# Side-chain requirements of a minibinder against a viral histone-like protein

A surface rich in lysine and arginine poses an awkward chemical problem: its charges are flexible and well hydrated, so a binder must repay the cost of ordering them and displacing their water. The histone-like protein of African swine fever virus presents such a surface, here to a helical minibinder of 78 residues. All structures and effects on binding described here are computed, and none is measured.

Target sequence: MSTKKKPTITKQELYSLVAADTQLNKALIERIFTSQQKIIQNALKHNQEVIIPPGIKFTVVTVKAKPARQGHNPATGEPIQIKAKPEHKAVKIRALKPVHDMLN

Starting binder sequence: EKKYKTMSEFMSSFTDEAAKAFDELEDKMMEVVVAPDASWDTFEKKEEKYLKEFPAANESGMKLLREYFQEQYMEFIE

Predicted structure:
């Protein structure tokens, strides 16, 4: 009796569903999504924000170098040693209001 | 007064003004956590300051905002 979670819609299942909904060829749908992926990748490489339907925002964040320091675990309060980290980039993804509206 | 149970429910309730203010709040909090001098103390002080400026949040919304920023932004301090 473990989980009652519905299975994940895979990429290939998504392509098939879009093809059926639009009455277009699945290979065409896959080509369109592949193009979107390449465009998103290029935007992120150039530090450009991108918002894709239905309201998913991709942002590139530059995290400045941080020195080693002492801190505490905010969940437990225990002291911890925080290691130095070099400057690096990260990607932040946020669901915008239209996505939240789908559930509420 | 509405009591929000999830952050998704709260964000769905945003007026256009609140949505814009939330985007600005996220930008401000991101600047705090990516800075070289970021710490838990600066995070908590800035969070309290900026949340007081956020429009139209009741107690349940403010609790969700604090949980959201702690969950989503804490990794950048570590």
């Amino acid at each position: 009796m473990s989980t009652k979670k519905k299975p994940t819609i895979t990429k290939q299942e998504l392509y098939s569903l879009v093809a059926a909904d639009t009455q277009l060829n699945k290979a065409l749908i896959e080509r369109i999504f592949t193009s979107q992926q390449k465009i998103i990748q290029n935007a992120l490489k150039h530090n450009q924000e991108v918002i894709i339907p239905p309201g998913i925002k991709f942002t590139v964040v530059t995290v400045k170098a941080k020195p080693a320091r002492q801190g505490h675990n905010p969940a437990t309060g225990e002291p911890i040693q925080i290691k130095a980290k070099p400057e690096h980039k990260a990607v932040k993804i946020r669901a915008l209001k239209p996505v939240h509206d789908m559930l509420n | 007064e509405k009591k929000y149970k999830t952050m998704s429910e709260f964000m769905s309730s945003f007026t256009d003004e609140a949505a814009k203010a939330f985007d600005e709040l996220e930008d401000k909090m991101m600047e705090v956590v990516v800075a070289p001098d970021a710490s838990w103390d600066t995070f908590e002080k800035k969070e309290e300051k900026y949340l007081k400026e956020f429009p139209a949040a009741n107690e349940s919304g403010m609790k969700l905002l604090r949980e959201y920023f702690q969950e989503q932004y804490m990794e950048f301090i570590e």

In the starting model, binder helix 1 lies against target K97, H100, D101 and N104. Helix 2 crosses the strands bearing target V61, V63, K92 and R94, while helices 3 and 4 reach the region around target P74. Each mutant is compared with the template, the best design up to that point. Residues belong to the binder unless marked as the target's.

1. A35G removes the methyl group of a loop alanine that grazes target K64 and K66. The replacement is predicted to be neutral, and the template stays. Glycine keeps the same marginal contacts, suggesting that the methyl contributes little.

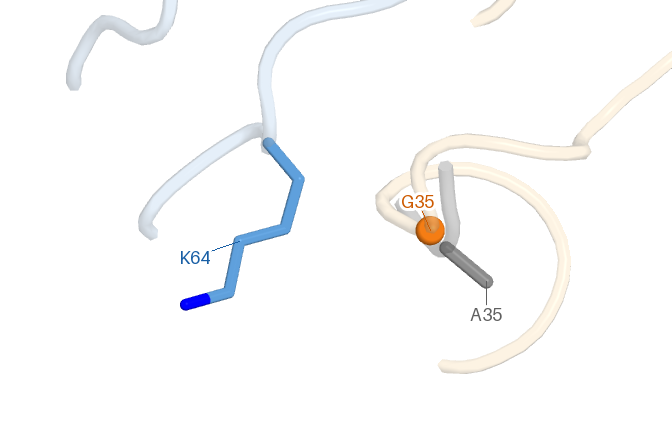
A35G beside target K64, with the old side chain in gray, the new in orange and target residues in blue. In every panel, a dashed line is a polar contact in that particular model; the text follows the consensus of the predictions, so the two can differ.

2. A38E places an acid in the same loop, where the alanine backbone hydrogen-bonds to target R69. Predicted affinity is essentially unchanged, and alanine is retained. E38 packs against target K66 and forms salt bridges with target K66 and R69, but desolvation may cancel their benefit.

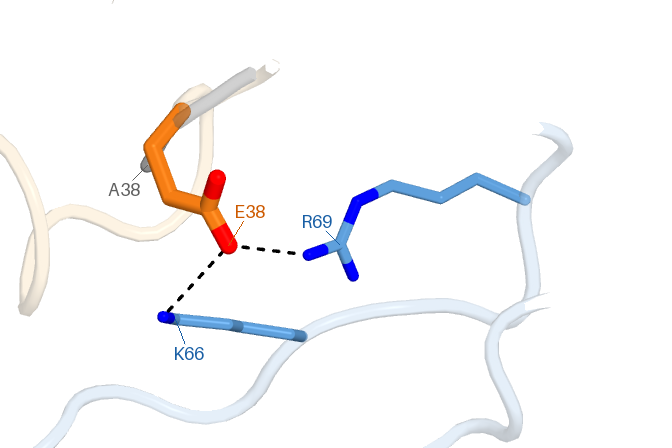
A38E with target K66 and R69.

3. Q70M replaces a helix 4 glutamine that only brushes target P74. The modelled interface improves, and this mutant becomes the template. M70 has no persistent target contact here, so direct packing does not explain the result. The effect may be indirect, as salt bridges appear from D23 to target K57 and from D27 to target R94.

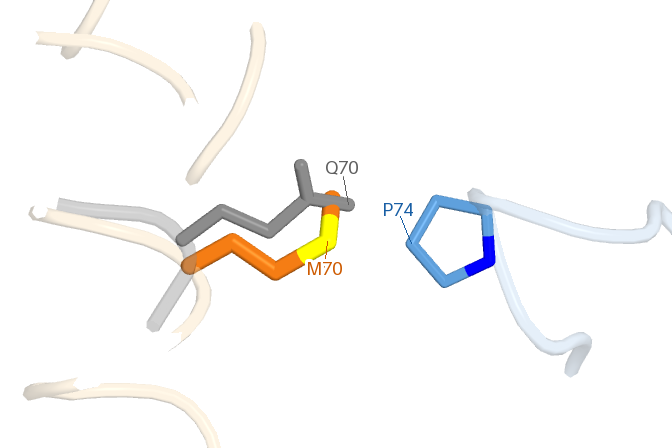
Q70M with target P74.

4. V34Y enlarges a helix 2 valine that rests on target V63 and shares a backbone hydrogen bond with target K64. A large predicted loss follows, and the mutant is set aside. The binder can no longer be placed reliably, probably because a tyrosine ring does not fit where the backbones approach so closely.

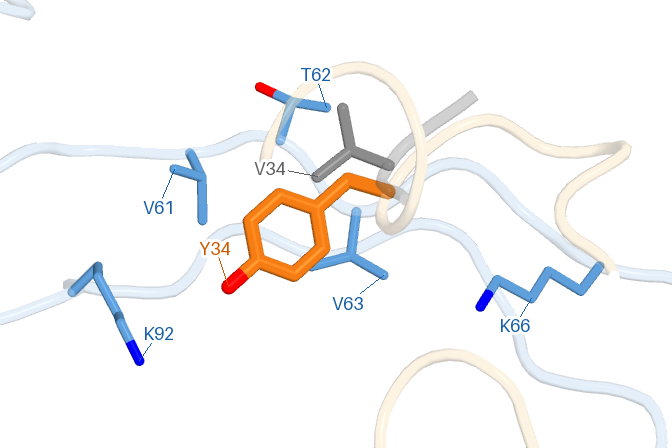
V34Y with target V61, T62, V63, K66 and K92.

5. E47M removes a charge from helix 3, at a position without lasting target contact. Predicted affinity decreases, so glutamate stays. M47 is equally disengaged, while D23 loses its salt bridges to target K57 and R94. Reduced attraction to the basic target is a possible cause, but local contacts offer no explanation.

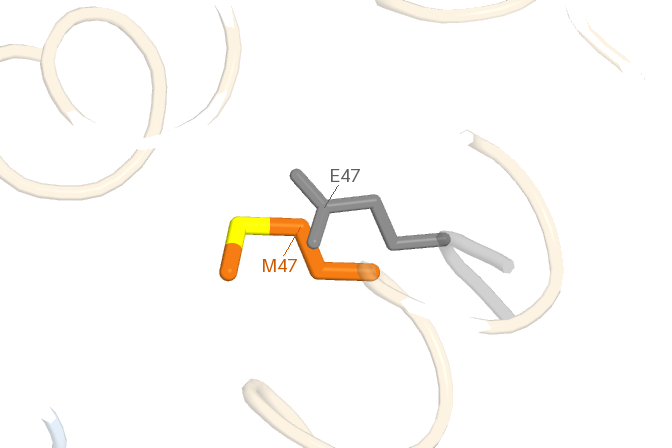
E47M, with no target residue near enough to draw.

6. P36A replaces the loop proline that lies against target K64. The modelled interaction gets far weaker, and proline is kept. No dependable binding geometry emerges. The ring may both supply packing and restrain the loop that follows helix 2.

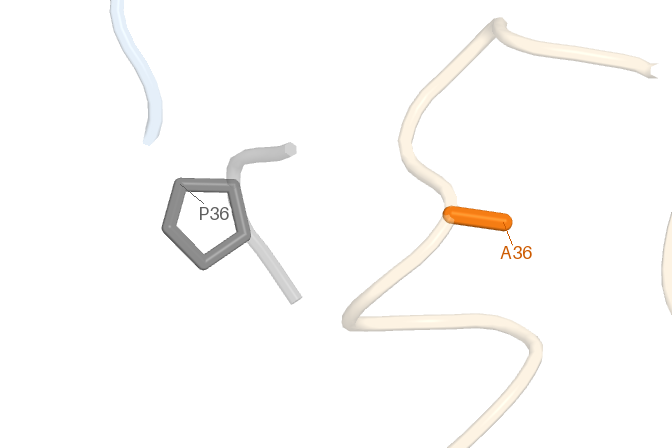
P36A, with the old binder overlaid on the new pose and no target residue in drawing range.

7. D27E lengthens a helix 2 acid that pairs with target R94 and lies near the like charge of target E49. The result is a slight predicted loss, leaving the template in place. E27 holds no stable target contact, which suggests that the extra methylene moves the carboxylate out of pairing position.

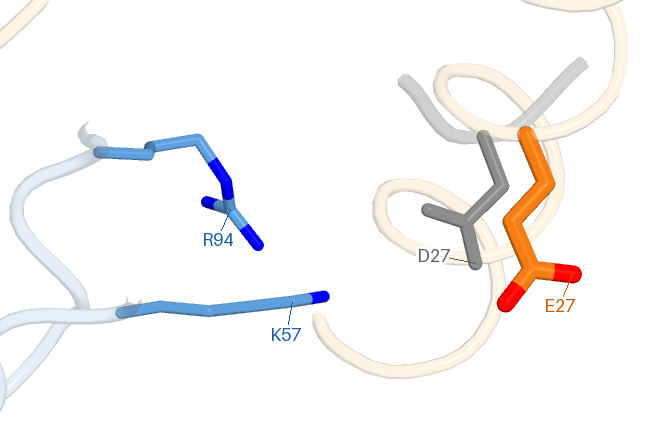
D27E with target K57 and R94.

8. E9N+M11W+W40N alters helices 1 and 3, where E9 skims target N104, M11 packs against target H100 and W40 covers target P74. The combination is predicted to be strongly deleterious and is dropped. Its placement on the target is uncertain. Crowding at position 11 and loss of the ring at position 40 are plausible causes, but no replacement is tested separately.

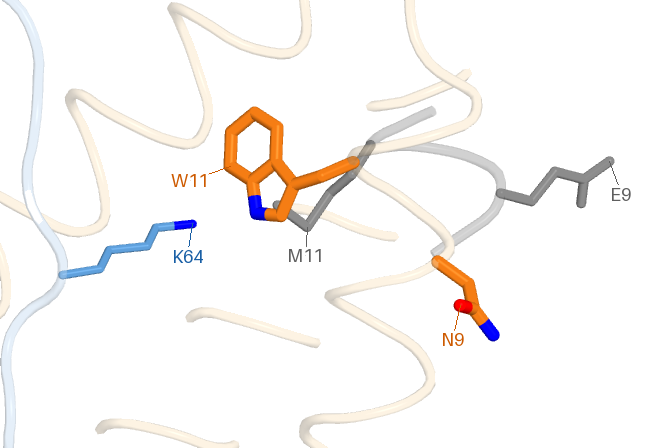
M11W and E9N with target K64, the old binder overlaid on the new pose.

9. M30F substitutes an aromatic ring for the helix 2 methionine that lies against target V61 and K92. Predicted affinity decreases sharply, and methionine remains. The model yields no trustworthy arrangement of the complex. With its neighbours unchanged, this position probably accommodates a flexible chain more easily than a rigid ring.

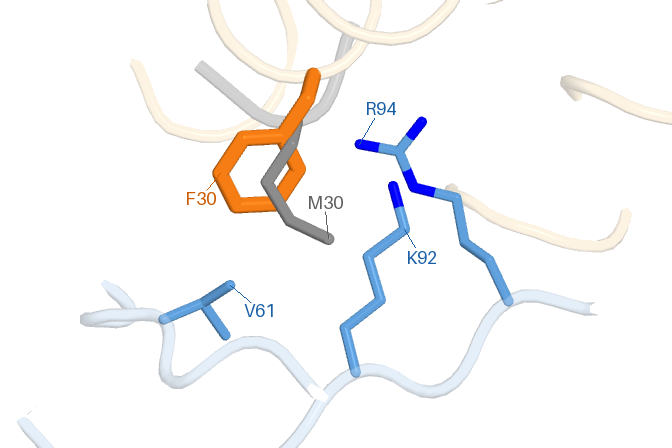
M30F with target V61, K92 and R94.

10. I77A trims a helix 4 isoleucine that makes glancing contact with target K66, R69 and I82. The modelled interaction gets stronger, and A77 joins M70 in the template. The A77 backbone hydrogen-bonds to target R69, and F22 regains packing against target R94. Removing poorly used bulk may let the main chain settle closer.

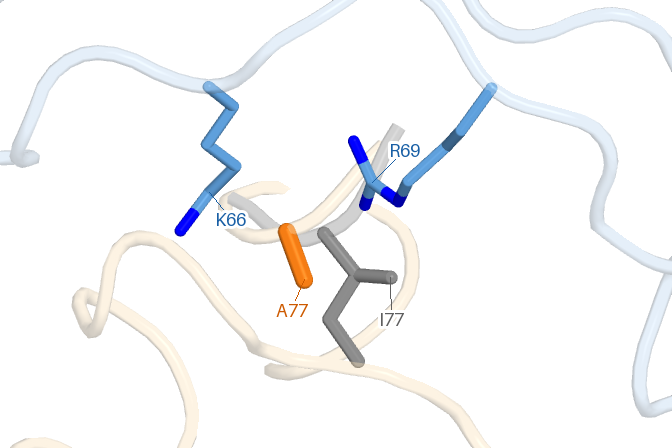
I77A with target K66 and R69.

11. V33I+E48K+E78Q changes three separate regions. The V33 backbone bonds to target K66, E48 has no regular partner, and E78 packs against target I82 while its backbone bonds to target K85. The set is predicted to be neutral and is not adopted. I33 loses its hydrogen bond, and Q78 keeps only the backbone bond. Small opposing effects could be hidden here.

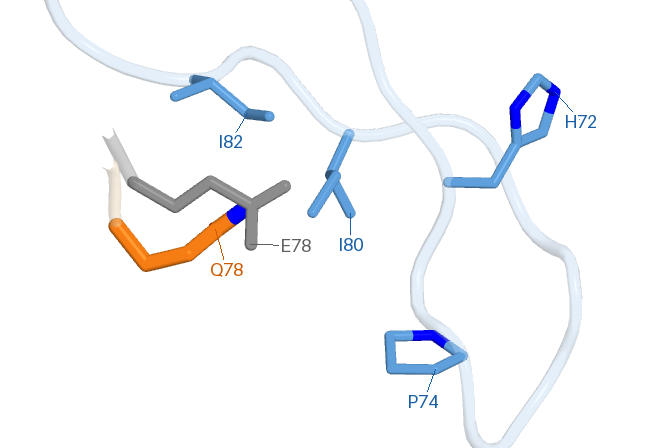
E78Q with target H72, P74, I80 and I82.

12. T15S+E26D+E78Q combines the same terminal replacement with changes at T15, a loop residue free of steady target contact, and E26, which packs and pairs with target K92 and R94. There is a predicted gain, and all three enter the template. S15 remains uninvolved, D26 preserves the salt bridges, and Q78 adds a hydrogen bond to the backbone of target H72. That bond may help, but E78Q also occurs in the preceding neutral set, so no single replacement can be credited.

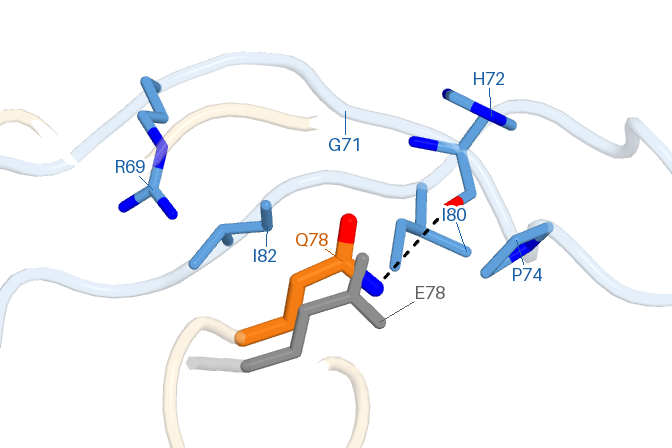
E78Q with target R69, G71, H72, P74, I80 and I82.

13. F22Y+D23Y+Y68Q alters the surroundings of target R94, with which F22 packs and D23 forms a salt bridge. Y68 lightly touches target K92 and R94. The modelled interface deteriorates severely, and the template stands. Without a reliable bound structure, the cause is uncertain, although exchanging an acid for a bulky ring beside arginine is a reasonable suspect.

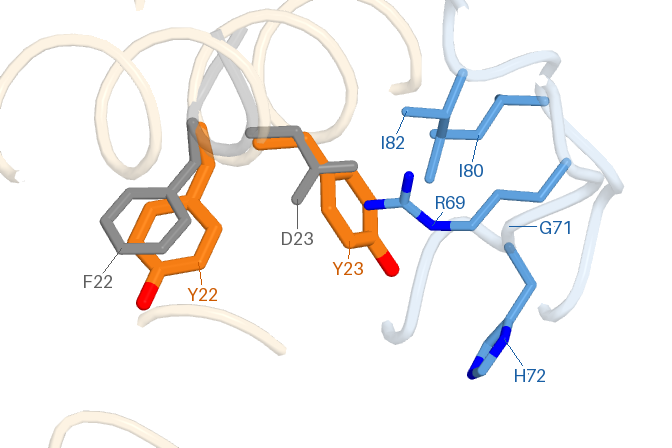
D23Y and F22Y with target R69, G71, H72, I80 and I82, the old binder overlaid on the new pose.

14. V34S+A56P+M62R changes the valine against target V63, along with two residues that lack sustained target contact. Predicted affinity hardly moves, and none is carried forward. S34 gives up the packing but keeps backbone hydrogen bonds to target K64 and K66. Backbone access may therefore matter more here than hydrophobicity.

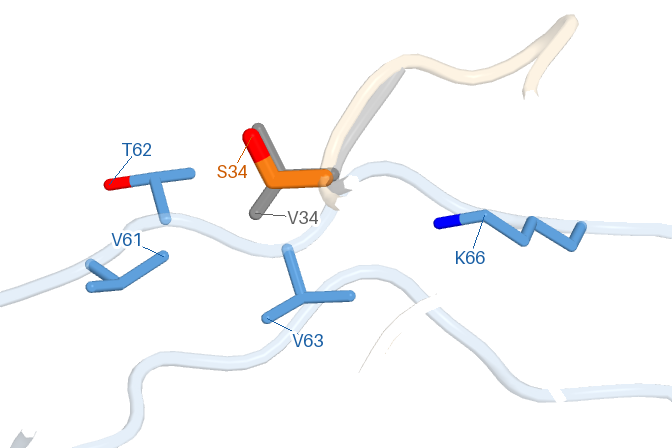
V34S with target V61, T62, V63 and K66.

15. M30F+V34G+E48K revisits the helix 2 residues that cover target V61, V63 and K92, together with the unengaged E48. The modelled interaction gets weaker, and the mutant is discarded. F30 packs against target V61 and T62 but not target K92, while G34 retains only backbone bonds. Glycine may make room for the ring, since this mutant has a defined binding geometry and M30F alone does not, though the templates also differ.

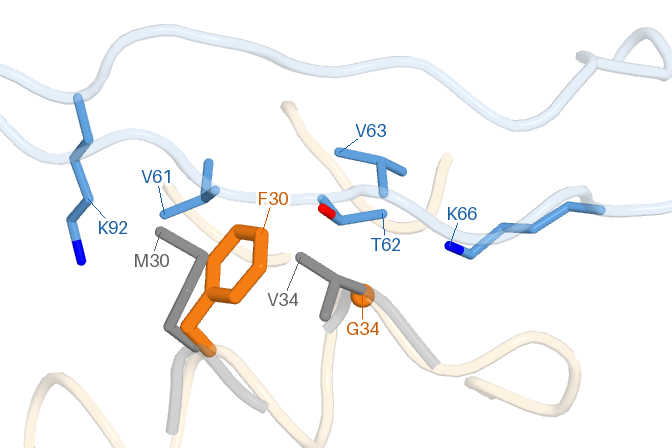
V34G and M30F with target V61, T62, V63, K66 and K92.

16. L51A shortens a helix 3 leucine with no consistent target partner. The change is predicted to be neutral, and leucine stays. A51 likewise makes no stable contact, as expected of a position peripheral to the interface.

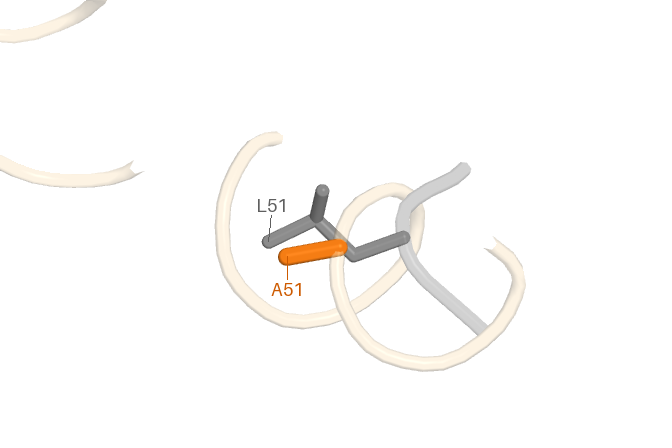
L51A, with no target residue close enough to show.

17. S12D puts a charge on a helix 1 position whose serine hydrogen-bonds to target D101, packs against target H100 and N104, and bonds through its backbone to target K97. The modelled interface deteriorates, so serine is retained. D12 gains a salt bridge to target K97 but loses the packing and the bond to target D101. Repulsion from that nearby acid probably helps to outweigh the new pairing.

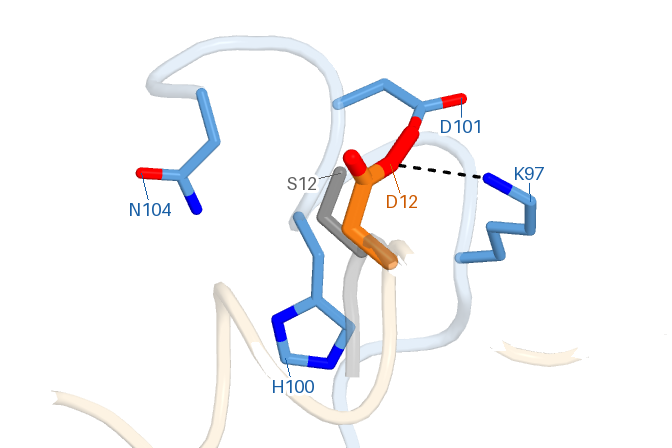
S12D with target K97, H100, D101 and N104.

18. Q78Y replaces the terminal glutamine, which contacts target H72, I82 and K85. Neither a gain nor a loss is predicted, and the template is unchanged. Y78 preserves those contacts and adds packing against target H72, P74 and I80. Why this brings no predicted benefit is unclear, though ordering a chain end may carry a cost.

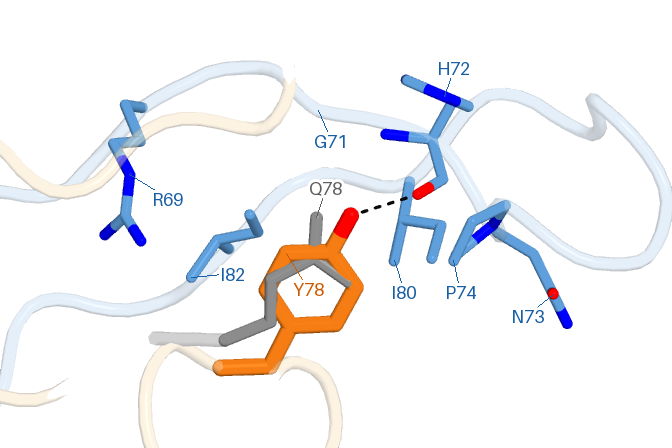
Q78Y with target R69, G71, H72, N73, P74, I80 and I82.

The best design overall is mutant 12, which carries T15S+E26D+Q70M+I77A+E78Q relative to the start. Its predicted gain over the starting binder is large, and its interface is modelled with moderate confidence.

Final binder sequence: EKKYKTMSEFMSSFSDEAAKAFDELDDKMMEVVVAPDASWDTFEKKEEKYLKEFPAANESGMKLLREYFMEQYMEFAQ

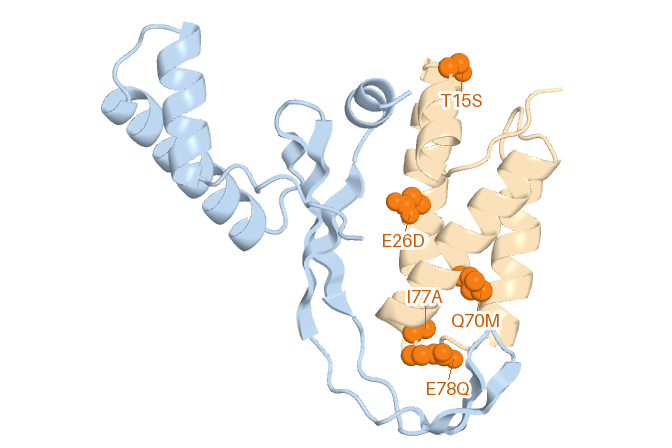
The final complex, with the target in pale blue, the binder in pale orange and side chains that differ from the start as orange spheres.

The predictions favor a binder that combines well-placed acids with closely fitted packing. On helix 2, this means short acids at positions 23 and 26 facing the patch formed by target K92 and R94, with F22 alongside and aspartate slightly preferred to glutamate at 27. It also means a flexible methionine at 30 against target V61, a compact residue at 34 whose backbone can reach target K64, and proline at 36. On helix 1, the models place S8 and M11 against target H100 and favor a small, neutral hydrogen-bonding residue at 12.

Around target P74, the final model gathers the nonpolar W40, M70 and M74, although their separate packing contributions are unresolved. Alanine is favored at 77, where the backbone meets target R69, and position 78 accepts glutamine or tyrosine. The predictions disfavor aromatic rings at 30 and 34, an acid beside target D101, and methionine in place of E47. They do not reliably reward an added salt bridge, even on so basic a surface, particularly when it displaces existing packing and hydrogen bonding.